Student: The target is a prophage protein from Salmonella enterica: MSTTIPEKFDGLTLDYEEAVDNTEKLLGAAFVLMNTGENKDTCLTIIEFAWLYQQAVLEYMRNKQNETRNQT

The starting design is a 78-residue minibinder: NESEEEAGELLIALAEESGSPNILIIVLTQYIEIYIARGMPEEARELIEELKKTAEKASPKIQERVKKLVEKYEKELQ

What is the site like?

Tutor: It is mostly helical. Nonpolar target residues such as L26, A29, L33, I46, F49 and L52 lie among polar ones, including K25, D41 and E48, with D10 and N39 in loops. All structures and binding changes here are computed, not measured.

Student: What do P21S, Q30F and E33R do in the first round?

Tutor: They are predicted to strengthen binding greatly, and they enter the parent sequence. The start has no reliable placement, but now binder F30 rests against target A29, V32 and L33, and binder R33 against target L33 and N39. Binder S21 makes no steady contact. An aromatic ring plausibly suits that nonpolar patch, though no change can be credited alone.

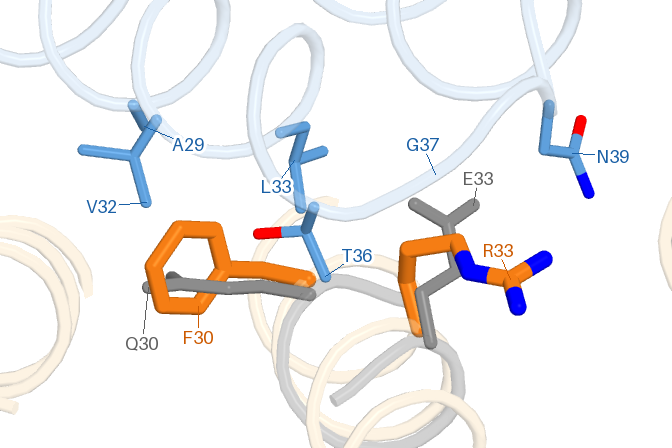
E33R and Q30F, with the old binder overlaid on the new pose: old side chains gray, new ones orange, and target residues including A29, V32, L33 and N39 blue. These views use one predicted model apiece and draw its polar contacts as dashes; the discussion ignores those that don't recur across predictions.

Student: What about L10K with F30M?

Tutor: Computed binding goes down sharply, so the parent stays. Binder L10 lies against target K25 and binder F30 on the nonpolar patch, whereas the variant cannot be placed reliably. Repulsion between lysines may contribute.

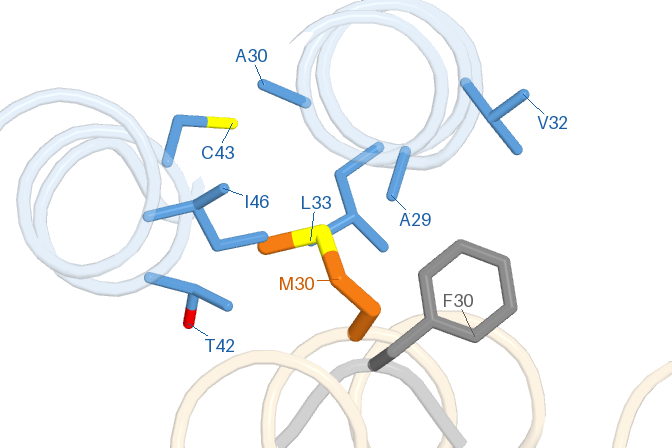
F30M overlaid on the parent's pose, near target A29, V32 and L33.

Student: And T29I with K61R?

Tutor: Predicted affinity increases greatly, and both are kept. Binder T29 only grazes target T42, while isoleucine fits against target D41, T42 and T45. Binder position 61 trades a faint touch on target E48 for packing against target L52, and binder E4 and A7 gain contact with target L33. Fuller packing is a likely reason.

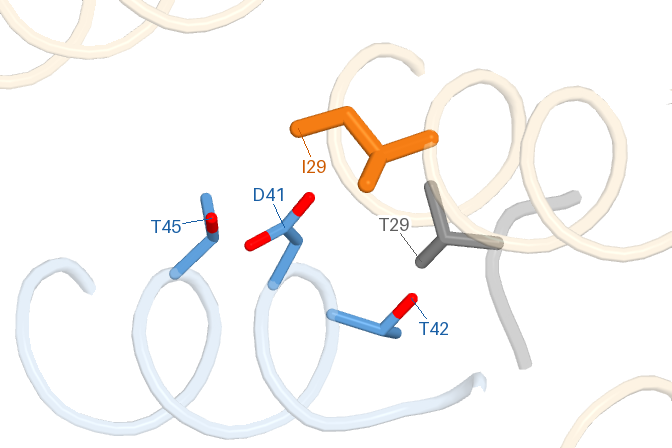
T29I beside target D41, T42 and T45.

Student: How do E4K, I62L and R65E fare?

Tutor: Predicted binding is greatly reduced. In the parent, binder E4 hydrogen-bonds to target N39, binder I62 sits against target E48, F49 and L52, and binder R65 forms a salt bridge with target E48. The variant has no dependable pose. Glutamate facing glutamate is one possible cause.

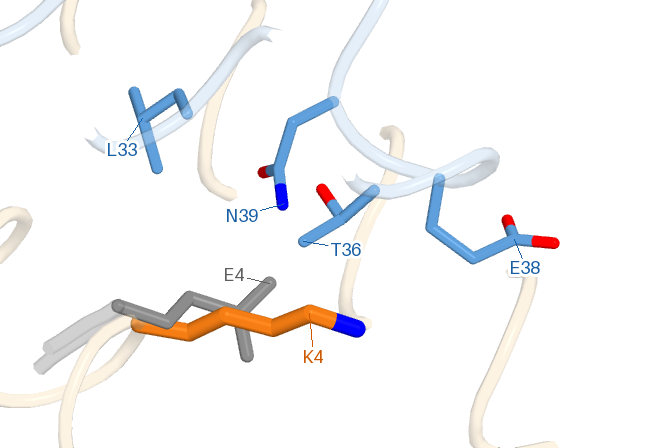
E4K overlaid on the parent's pose, near target L33, E38 and N39.

Student: What happens with S20D and R65L?

Tutor: This variant is predicted to bind far more weakly. Binder S20 hydrogen-bonds to target D10, and aspartate puts a like charge there instead. Binder L65 loses the bridge to target E48 and only brushes target T45. Either change could hurt.

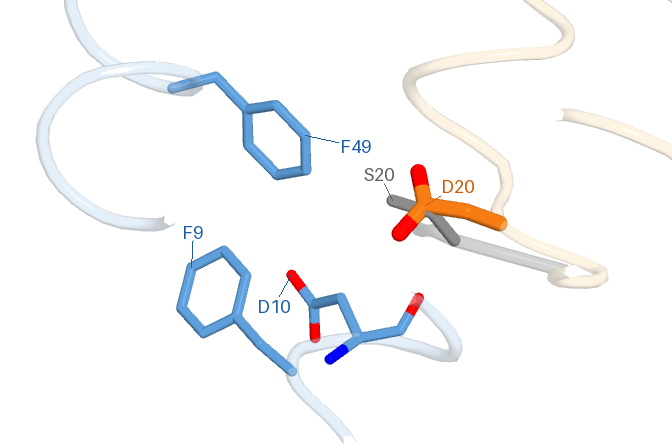
S20D beside target F9, D10 and F49.

Student: And L10D with S59Q?

Tutor: Predicted affinity decreases. Binder D10 still meets target K25, but binder Q59 loses serine's light contact with target F9 and L52, and binder E4 and A7 leave target L33. An opposite charge near that lysine apparently does not ensure a gain.

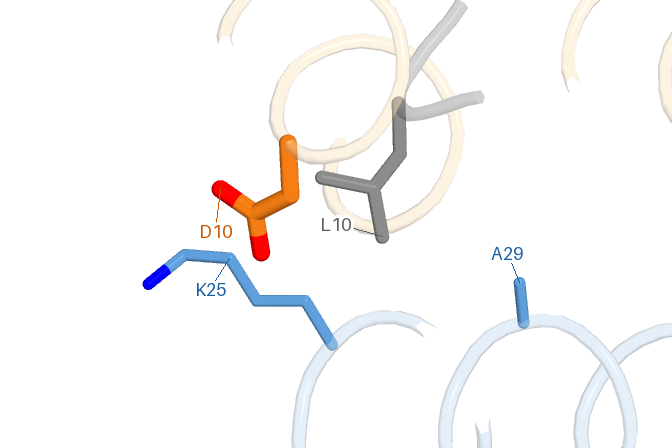
L10D beside target K25 and A29.

Student: What does S20T do alone?

Tutor: It is predicted to weaken binding greatly. Threonine still touches target D10, but its hydrogen bond goes to the backbone. Binder E4 also loses target L33 and N39. The extra methyl may shift how the binder sits, though the contacts hardly explain so large a loss.

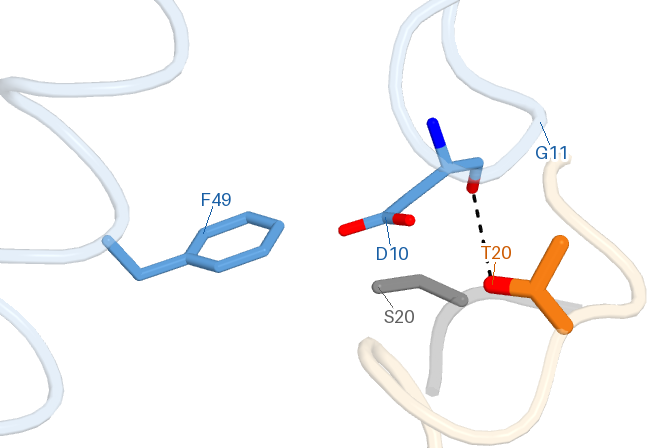
S20T beside target D10, G11 and F49.

Student: And R65K?

Tutor: Computed binding goes down. Lysine keeps the salt bridge with target E48 but loses arginine's packing against target L44 and T45. This suggests that the position needs arginine's shape as well as its charge.

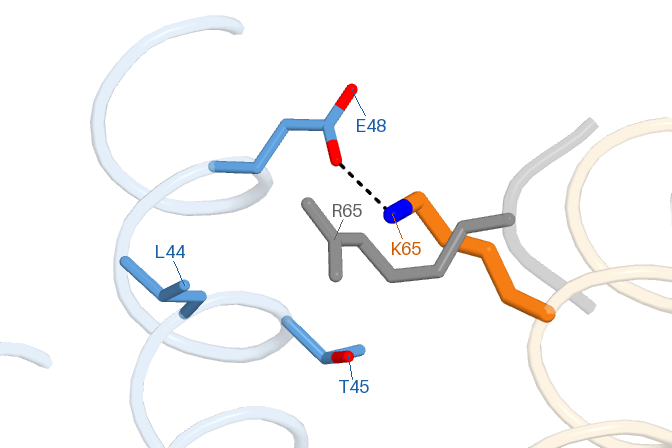
R65K beside target L44, T45 and E48.

Student: What comes of I34Q?

Tutor: Predicted binding is improved, and the change joins the parent sequence. Isoleucine has no stable partner on the target, while glutamine hydrogen-bonds to target N39. Amides can both donate and accept hydrogen bonds, and this pairing probably explains the gain.

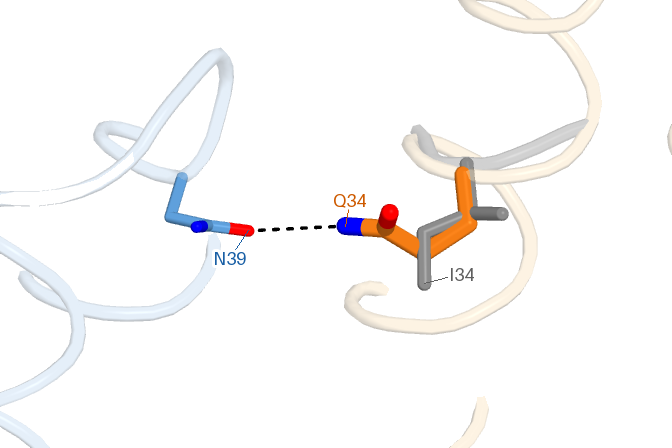
I34Q beside target N39.

Student: How about R61I?

Tutor: Predicted binding is essentially unchanged, so the parent keeps R61. In this parent, the arginine bridges to target E48 and leans on target L52. Isoleucine gives up the bridge but touches both.

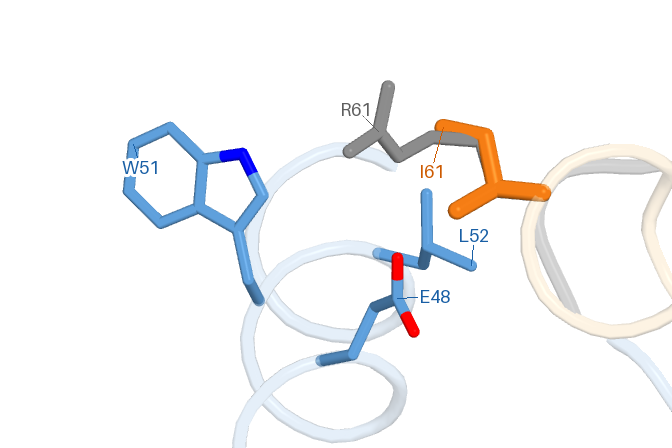
R61I beside target E48, W51 and L52.

Student: And the round with L14M and I29M?

Tutor: The pair is predicted to weaken binding. Binder position 14 keeps target L26 but swaps target K25 for N22, while position 29 keeps its partners. Binder A7, L11 and I23 lose contact with target L33, I46 and L26, respectively. Flexible methionines may support the surrounding packing less well than branched side chains.

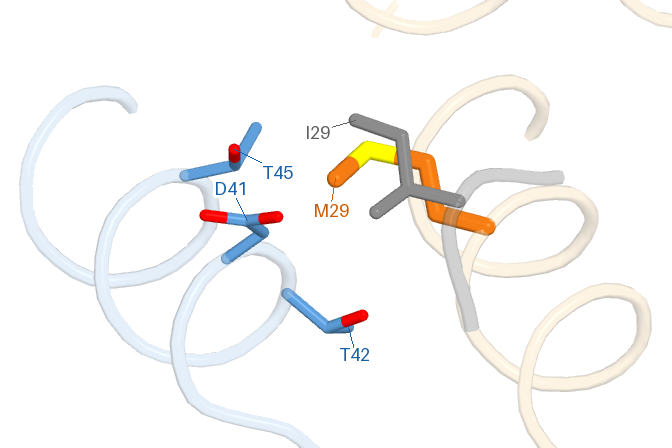
I29M beside target D41, T42 and T45.

Student: What does R61G do?

Tutor: Computed binding stays about level, and the change is not kept. Glycine loses both the salt bridge and the contact with target L52, only skimming target E48. This side chain appears dispensable, however useful its contacts look.

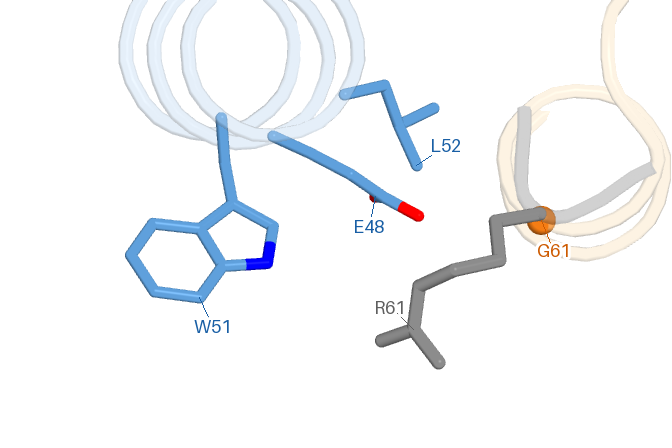
R61G beside target E48, W51 and L52.

Student: What about S3M, L11S and L69R?

Tutor: Predicted affinity decreases steeply, and no reliable pose remains. In the parent, binder S3 hardly reaches target V32, binder L11 nestles against target A29 and I46, and binder L69 meets target D41. Putting a small polar serine in a nonpolar contact is a plausible cause, but it is not isolated.

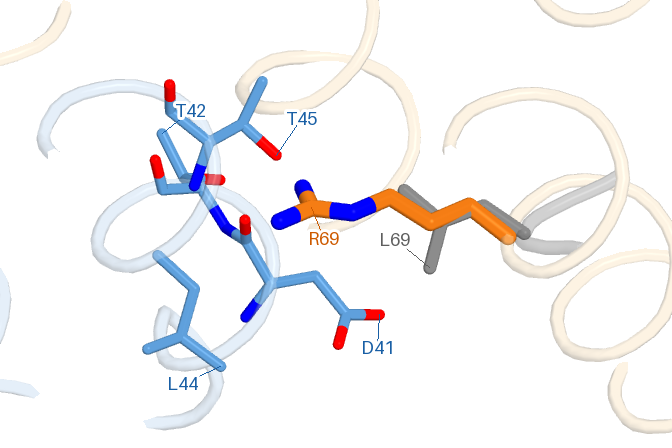
L69R overlaid on the parent's pose, near target D41, T42, L44 and T45.

Student: And S21F?

Tutor: Predicted binding is about the same, so the parent keeps S21. Both residues hydrogen-bond to target D10 through the binder's backbone, which probably explains the tolerance.

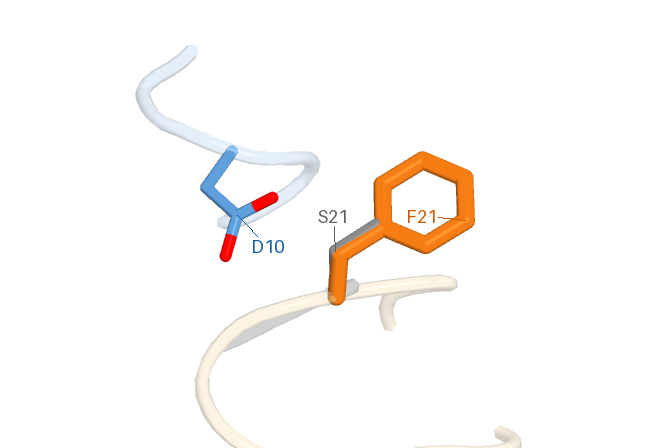
S21F beside target D10.

Student: How do S20V, L69I and Y73K fare?

Tutor: The variant is predicted to bind much more weakly, and its placement becomes uncertain. In the parent, binder S20 hydrogen-bonds to target D10, while binder L69 and Y73 lie against target D41, the tyrosine adding a hydrogen bond. Valine branches like threonine and lacks a hydroxyl, so S20V is a suspect, though the others may contribute.

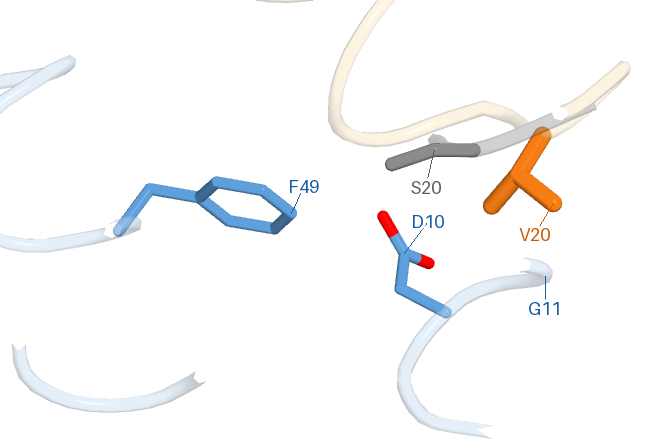
S20V beside target D10, G11 and F49.

Student: What about S3Y?

Tutor: Predicted affinity hardly moves, and the parent stays. Tyrosine, like serine, only grazes target V32, so its bulk seems to go unused.

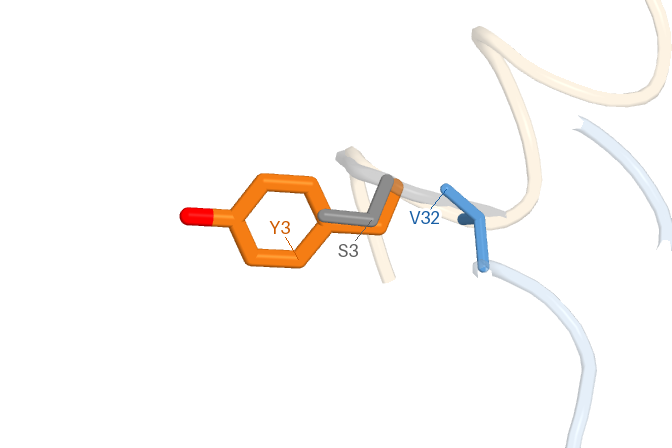
S3Y beside target V32.

Student: And E4Q with F30M?

Tutor: Computed binding holds roughly steady, and neither is kept. Binder Q4 stays on target L33, though binder positions 4 and 34 lose their hydrogen bonds to target N39. Binder M30 covers target L33 and T42 as phenylalanine does. That points toward L10K in the second round's loss, although the parent differs.

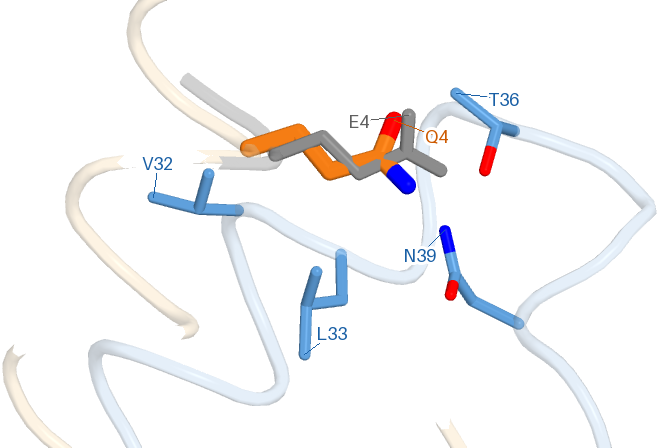
E4Q beside target V32, L33, T36 and N39.

Student: What do L10F and Y73F do?

Tutor: They leave predicted binding about unchanged and are not carried forward. Binder F10 reaches beyond target K25 to L26 and A29, while binder F73 loses the hydrogen bond to target D41 and most of that contact. A gain and a loss may cancel, or both may be small.

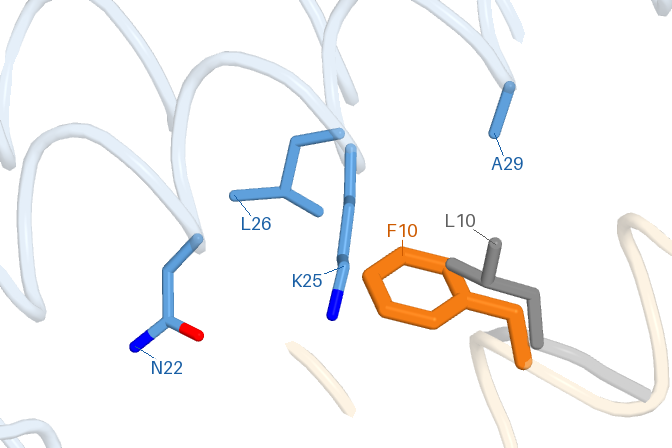
L10F beside target N22, K25, L26 and A29.

Student: Which design comes out best overall?

Tutor: The one with P21S, T29I, Q30F, E33R, I34Q and K61R, predicted to bind far more tightly than the start and with a confidently modelled interface: NESEEEAGELLIALAEESGSSNILIIVLIFYIRQYIARGMPEEARELIEELKKTAEKASPRIQERVKKLVEKYEKELQ

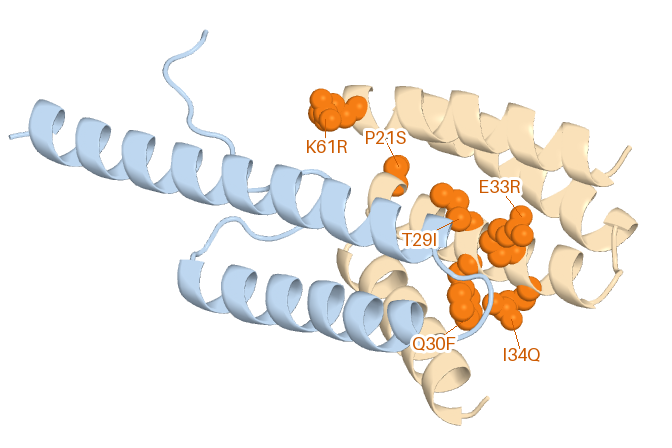
The final complex, with the target pale blue, the binder pale orange and side chains that differ from the start as orange spheres.

Student: So what does this target want from a binder?

Tutor: The predictions favor a nonpolar core. Binder L11, L14, I23, I26 and I62 cover the surface around target L26, A29, I46, F49 and L52, although none is varied alone. Beside them, the favored designs have isoleucine at binder position 29, phenylalanine or methionine at 30, and leucine or phenylalanine at 10.

Around that core, they favor binder S20 at target D10, binder R65 at target L44, T45 and E48, and binder Q34 near target N39, though that hydrogen bond does not seem essential. Binder R33 and K72 also form modelled salt bridges with target E38 and D41, respectively. Binder positions 3, 21 and 61 accept very different side chains.

The predictions argue most directly against threonine at binder position 20 and lysine at 65, conservative as those changes look. Less certainly, because the evidence comes from combined changes, they disfavor charge at binder position 10, a small polar residue at 11, methionines at 14 and 29 together, and acids facing target D10 or E48.